The target is a bacterial monoterpene epsilon-lactone hydrolase, possibly just one domain of it. The site is a largely nonpolar patch of helices and loops, and the binder is a 79-residue minibinder. Every structure and binding effect here is computed, not measured.

Target sequence: MSLRAAGLPLPGCLWLSSPWTDLALTGPSLETKAAADPLIGRAYLAELAGLYCAGADPRDPRVSPLYADLAGLPPMLIQVGSAETLLDDAVRLAGVAGAADICVRLQIWPHMIHAWHLFYPEVEDGRRSLASAGRFIRARCA

Starting binder: DPPYIRLYLERNEKKGSITIHIYYSKDKSKPPFKISLKFPDSSNLSLAEKIYRSIEREVKKNPKNPEKVIEFILSIFFI

Backbone model:
């Protein structure tokens, strides 16, 4: 997205881990997963959005990819944990990408939390999700 | 006093929840910085314990540099 806007060549694929795609904070999982998510909540995201937008419209496609024209993007893998408040940011982005005829894979990992890949030494699904991303990258970016 | 990081695993047996408390003090004249990760139900308790061990391992790897552990922890908030 931002690479294309800058005139740079697009990468062969995109790997998105727990993407925050809607700084307007309209995703239903912000409420439905609030109790389950140990890390990321509406108040934290609202504070960050205020800092990042600095008065700009949070629905501006340059800050919120959910509202951007995704046509022409390379194949993407979206991974998100089912315990994340960002669940619906990822799900909605996959829908927007699919509507733009992009090759998109959405993987929802049960019970995983934001940044679960970082815990790969102790968390098996951290290792499994990294392996899945590695296979995707090798298949699409080679 | 040198900076420190302290981990505490809180179990609430009534609710079946686990909270991981992370305290970081750069300067003892100020309250320590605190992050709490709350895992509110039994479906995530094994995950909570594994995450605790992962953070504990990072603390042990960086005994003289707690700032590196804080950088690791803050990266889990990276969006």
């Amino acid at each position: 997205m931002s690479l294309r806007a800058a005139g740079l060549p697009l990468p062969g694929c995109l790997w998105l881990s727990s993407p925050w795609t809607d700084l307007a904070l309209t995703g239903p999982s912000l409420e439905t997963k609030a109790a389950a998510d140990p890390l990321i909540g509406r108040a934290y995201l609202a504070e960050l959005a205020g800092l990042y937008c600095a008065g700009a419209d949070p629905r501006d496609p340059r800050v919120s990819p959910l509202y951007a024209d995704l046509a022409g993007l390379p194949p993407m893998l979206i991974q998100v944990g089912s315990a994340e408040t960002l669940l619906d940011d990822a799900v909605r982005l996959a829908g927007v990408a699919g509507a733009a005829d992009i090759c998109v894979r959405l993987q929802i990992w049960p019970h995983m939390i934001h940044a679960w890949h970082l815990f790969y030494p102790e968390v098996e699904d951290g290792r499994r999700s990294l392996a899945s991303a590695g296979r995707f990258i090798r298949a699409r970016c080679a | 006093d040198p900076p420190y990081i302290r981990l505490y695993l809180e179990r609430n047996e009534k609710k079946g929840s686990i909270t991981i408390h992370i305290y970081y003090s750069k300067d003892k004249s100020k309250p320590p910085f605190k992050i709490s990760l709350k895992f509110p139900d039994s479906s995530n308790l094994s995950l909570a314990e594994k995450i605790y061990r992962s953070i504990e391992r990072e603390v042990k790897k960086n005994p003289k540099n707690p700032e590196k552990v804080i950088e690791f922890i803050l990266s889990i908030f990276f969006i």

All changes are in the binder. Each design is built on and compared with the baseline, the best design so far, which is initially the starting binder.

Predicted engagement of the target wanes with Ser75Gln/Phe77Tyr/Ile79Lys. In the baseline, Phe77 in helix 2 rests on target Leu39 and Tyr44, the terminal Ile79 on target Trp20, Leu45 and His114, and Ser75 grazes target Leu118. The variant has no reliable pose; a hydroxyl and a charge may suit these greasy surroundings poorly.

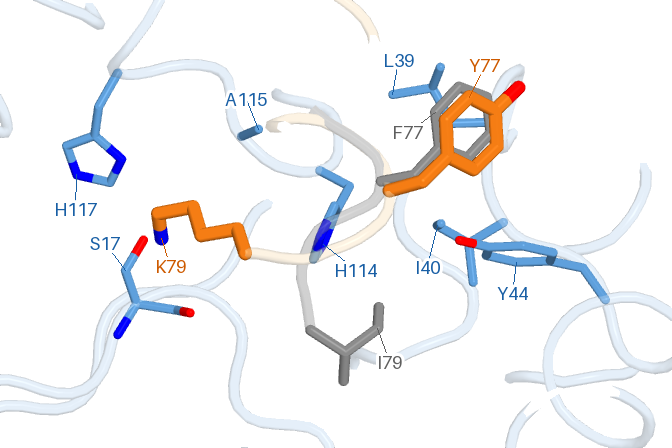
Ile79Lys/Phe77Tyr overlaid on the baseline pose near target Leu39, Tyr44 and His114, with old side chains gray, new ones orange and target residues blue. Throughout, dashed lines are the polar contacts of just the one model drawn; the text follows the consensus of the predictions, so the two can differ.

If we introduce Lys38Pro, we see looser predicted binding. Lys38, in strand 3, only brushes target Pro38, yet the variant cannot be placed confidently. Proline lacks a backbone NH and may distort the strand.

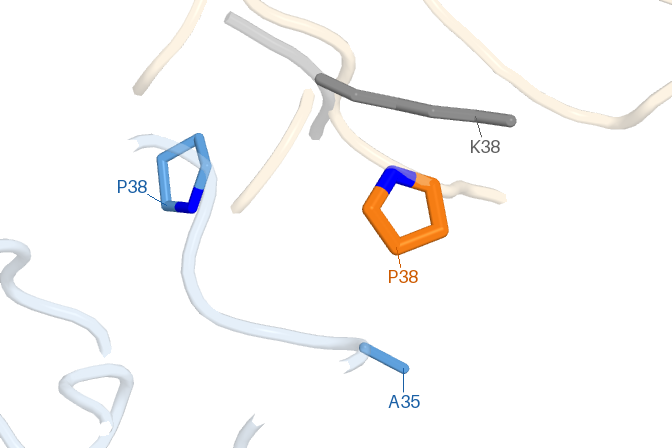
Lys38Pro overlaid on the baseline pose beside target Ala35 and Pro38.

For Leu47Lys/Ile51Met, the computed result is a loss. Both positions are in helix 1, with Leu47 against target Met112 and Val123, and Ile51 against target Ile113 and Phe119. No dependable pose emerges, perhaps because lysine brings charge to a nonpolar contact.

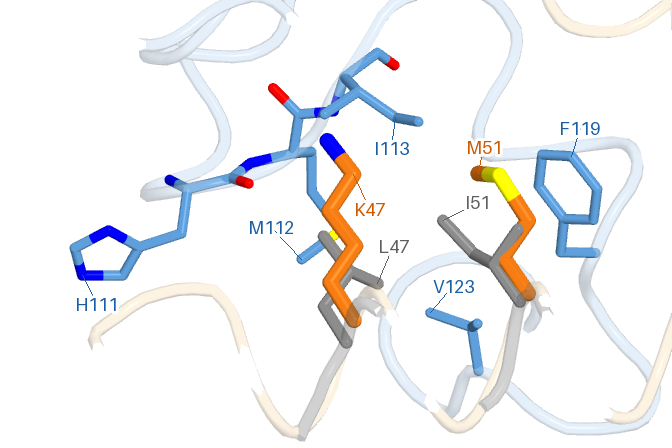
Leu47Lys/Ile51Met overlaid on the baseline pose near target Met112, Ile113 and Phe119.

The way I read the prediction, Ile51Thr/Phe72Lys/Ser75Thr/Phe78His is a loss for binding. Phe72 in helix 2 covers target Leu118 and Phe119, while Phe78 makes a backbone hydrogen bond to target His114. The new pose is uncertain, but making both 51 and 72 polar plausibly leaves target Phe119 poorly covered.

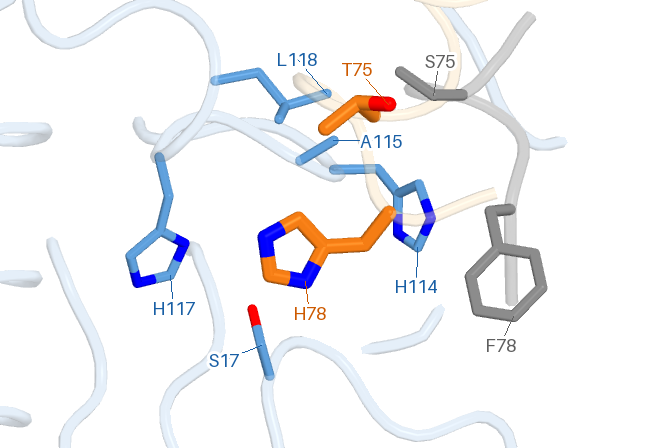
Phe78His/Ser75Thr overlaid on the baseline pose near target His114 and Leu118.

Leu37Met/Ser43Glu/Asn44Leu/Phe77Lys is expected to weaken the complex. Ser43 and Asn44 in helix 1 make only glancing contacts, whereas Leu37 and Phe77 both lean on target Leu39. With no trustworthy pose, I can only suspect the charge at 77.

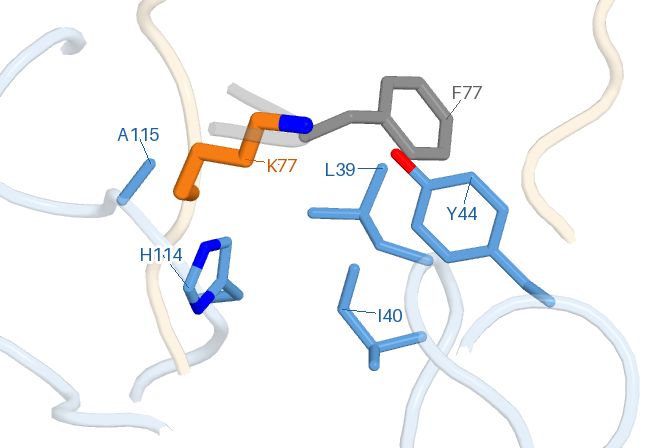
Phe77Lys overlaid on the baseline pose near target Leu39, Ile40 and Tyr44.

Modelled engagement falls with Leu47Arg/Phe78Met/Ile79Leu. The pose is again unresolved. Arginine, like lysine, may be a poor partner for target Met112 and Val123, though the two tail changes could also contribute.

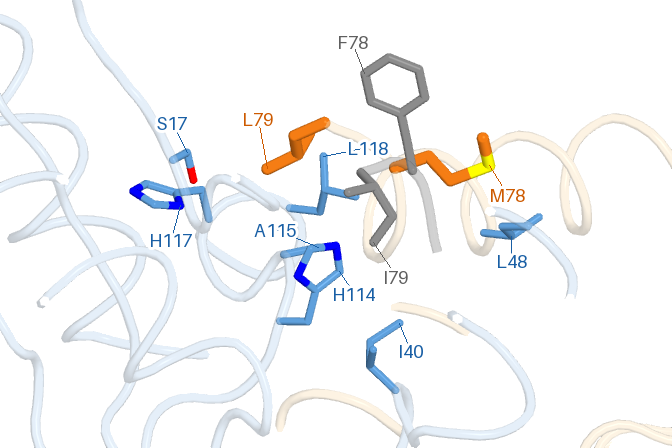
Ile79Leu/Phe78Met overlaid on the baseline pose near target Ile40, Leu48 and His114.

Introduce Leu37Phe/Ile51Val/Ile76Met and we see tighter predicted binding. Phe37 keeps target Leu39 and adds Pro38 and Phe119. Val51 keeps target Phe119 but gives up Ile113, which binder Leu47 picks up. Met76, in helix 2, retains isoleucine's contacts and adds target Leu118.

Elsewhere, Lys38 gains a backbone-to-backbone hydrogen bond with target Pro38, Asn44 bonds to the backbone of target His111, and Phe78 loses its bond. Broader nonpolar coverage probably helps, though no single change can be credited. This becomes the baseline.

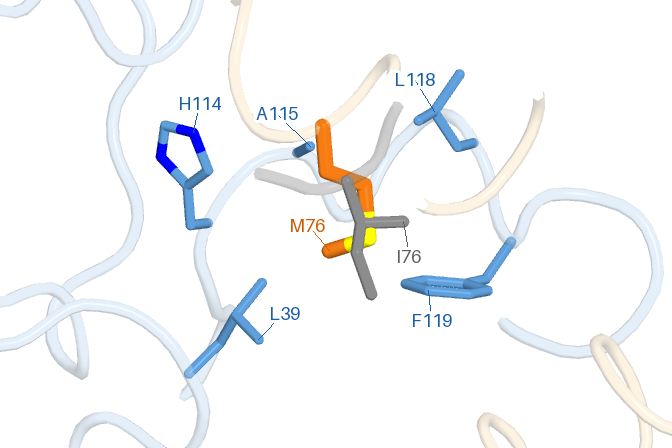
Ile76Met among target Leu39, Ala115, Leu118 and Phe119.

For Ile55Leu/Met76Phe/Ile79Met, the prediction is a loss. Leu55 in helix 1 now packs against target Phe119, which isoleucine only skimmed, and Phe76 keeps methionine's partners. Position 79 moves from light touches on target Ser18, Pro19 and His114 to packing on Met1, Ala115 and Leu118. These contacts don't explain the decline.

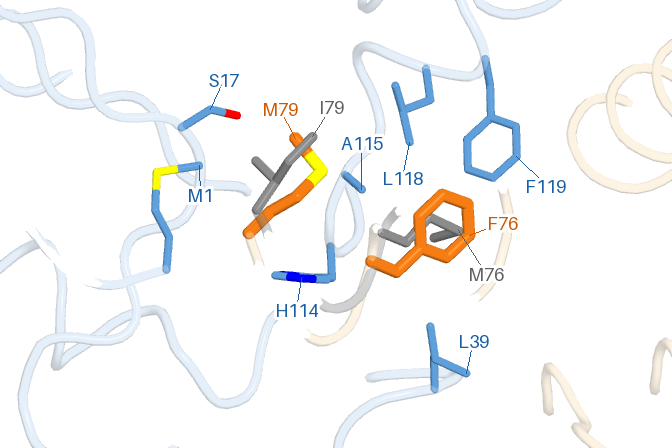
Met76Phe/Ile79Met near target Met1, Leu118 and Phe119.

As I read the model, Lys38Asn/Pro40Thr is a large loss. In the baseline, Lys38 pairs with the backbone of target Pro38, and Pro40, in the following loop, grazes target Ala35. The variant has no convincing pose. Asparagine is a poor strand former, so it may unsettle that pairing.

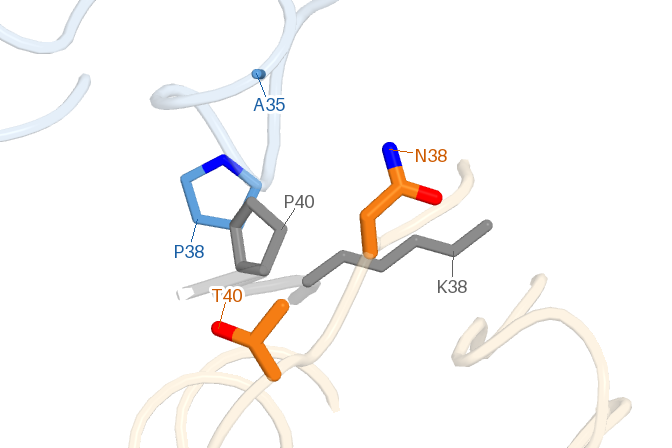
Lys38Asn/Pro40Thr beside target Ala35 and Pro38.

Pro40Thr/Phe72Tyr/Phe78Gln/Ile79Val is expected to strengthen the complex. Thr40 and Tyr72 bring hydroxyls and form hydrogen bonds to the backbones of target Ala35 and Leu118, respectively, although Tyr72 leaves target Phe119. Gln78 makes backbone hydrogen bonds with target Arg4 and His114, and Val79 nestles among target Trp20, Ile40, Leu45 and Leu86.

Asn44 switches its bond to target Ala36, while Phe37 and Lys38 lose their contacts with target Pro38. The new bonds and better-seated tail plausibly outweigh that, and this becomes the baseline. Threonine is evidently tolerated at 40 here, which casts more suspicion on Lys38Asn.

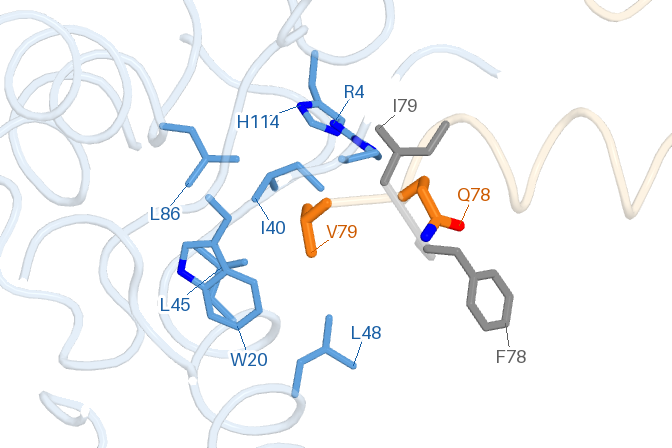
Ile79Val/Phe78Gln near target Arg4, Trp20, Leu45 and His114, with the old binder overlaid on the new pose.

Predicted engagement drops sharply with Phe37Arg/Ser54Tyr/Val79Ala. No reliable pose remains. Arginine could put charge against target Leu39, tyrosine could crowd the spot where helix 1 meets target Phe119, and alanine could underfill valine's pocket.

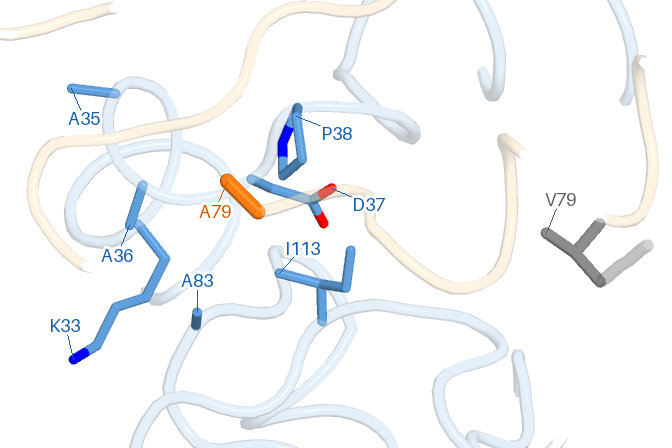
Val79Ala overlaid on the baseline pose, with target Ala35, Pro38 and Ile113 drawn.

With Val51Tyr/Phe77Tyr, we see much looser predicted binding. The variant cannot be placed with confidence. Tyrosine may be too large where Val51 meets target Phe119, and Tyr77, replacing a nonpolar contact with target Leu39 and Tyr44, has now featured in two losses.

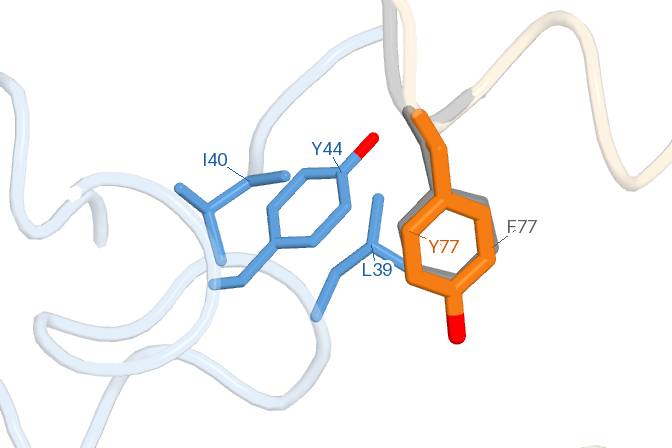
Phe77Tyr beside target Leu39, Ile40 and Tyr44.

For Leu47Ala, the computed result is a large loss. Leucine spans target Met112, Ile113 and Val123, and trimming it is enough to leave the pose uncertain. Together with the lysine and arginine designs, this suggests that 47 needs nonpolar bulk.

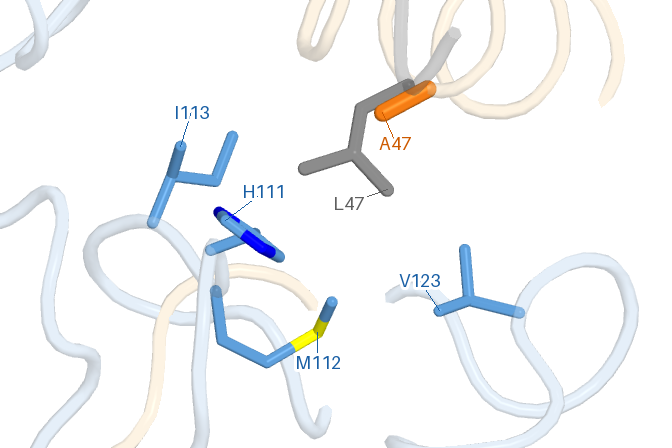
Leu47Ala overlaid on the baseline pose near target Met112, Ile113 and Val123.

I read Asp41Gln/Phe77Ile as a predicted gain. Loop residue 41 sheds its charge and still rests on target Ala36. Ile77 trades target Leu39 for Ile40, keeping both its packing and its backbone hydrogen bond with target Tyr44, and binder Arg57 gains packing on target Glu122. A compact hydrophobe may fit 77 better, but either change could be responsible. Both enter the baseline.

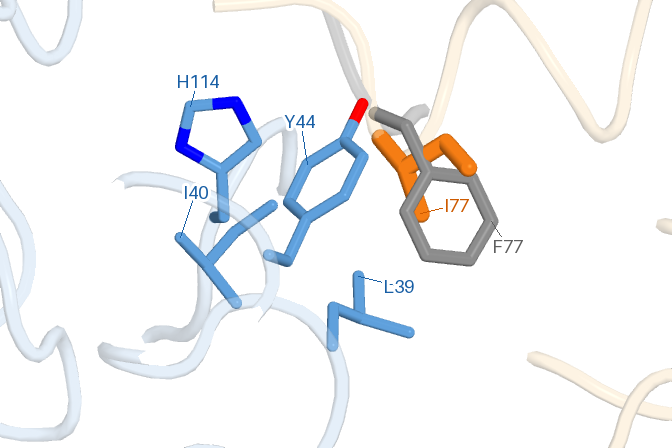
Phe77Ile near target Leu39, Ile40 and Tyr44.

Asn44Gln is expected to strengthen the complex. The longer amide keeps the hydrogen bond to the backbone of target Ala36, while Leu47 loses target Ile113, so the contacts don't explain the gain. Glutamine may simply suit the helix better. This becomes the baseline.

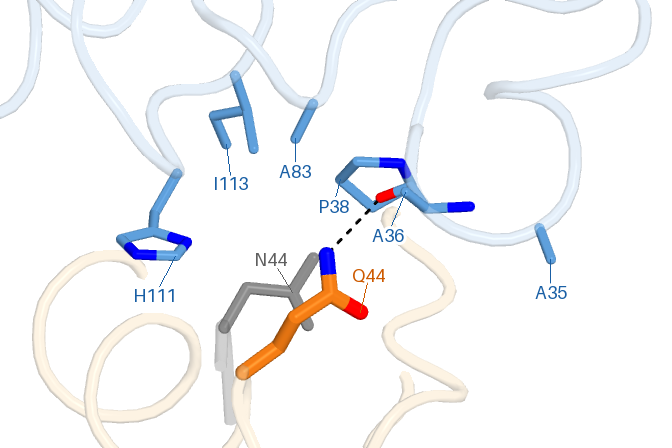
Asn44Gln near target Ala36, Pro38 and His111.

Modelled engagement wanes steeply with Val51Trp/Ser75Phe. Valine sits against target Phe119, and serine just brushes target Ala115 and Leu118. There is no dependable new pose, but two large rings may overcrowd this face.

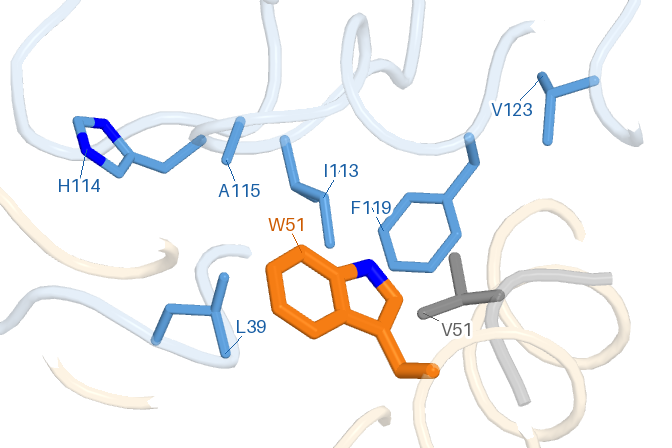
Val51Trp overlaid on the baseline pose near target Ile113, Phe119 and Val123.

The best design overall is the Asn44Gln one, predicted to be far better than the start and with a confidently modelled interface. It carries Leu37Phe/Pro40Thr/Asp41Gln/Asn44Gln/Ile51Val/Phe72Tyr/Ile76Met/Phe77Ile/Phe78Gln/Ile79Val.

Final binder: DPPYIRLYLERNEKKGSITIHIYYSKDKSKPPFKISFKFTQSSQLSLAEKVYRSIEREVKKNPKNPEKVIEYILSMIQV

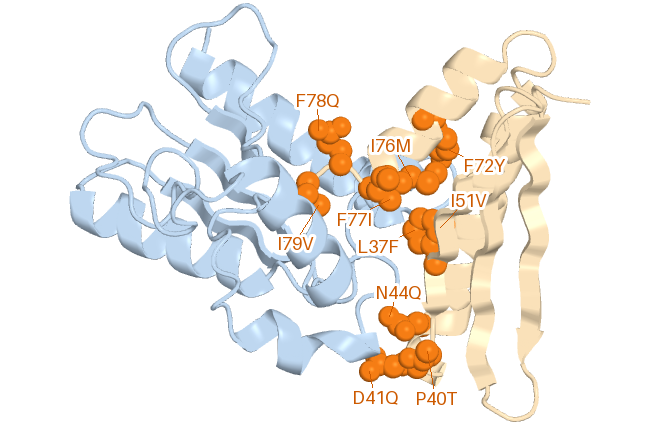
The final complex, with the target pale blue, the binder pale orange and side chains that differ from the start as orange spheres.

So what does this target want? The predictions favor a hydrophobic center of well-matched sizes. Binder Phe37, Val51, Ile55 and Met76 surround target Phe119, Phe39 covers target Pro38 and Ile113, and Leu47 covers target Met112 and Val123. Compact, branched side chains suit the tail, with Ile77 by target Leu39 and Val79 against target Trp20, Leu45 and Leu86.

Around that center, they favor polar side chains that reach the target's backbone: Thr40 to Ala35, Gln44 to Ala36 and Tyr72 to Leu118. In the final model, binder Lys38 pairs with the backbone of target Pro38, and binder Arg53 and Arg57 form salt bridges with target Glu122.

The clearest things to avoid are proline at binder position 38 and alanine at 47, each a predicted loss on its own. Positive charge at 37, 47, 72, 77 or 79, large aromatics at 51 and tyrosine at 77 also look unfavorable, though these only appear alongside other changes.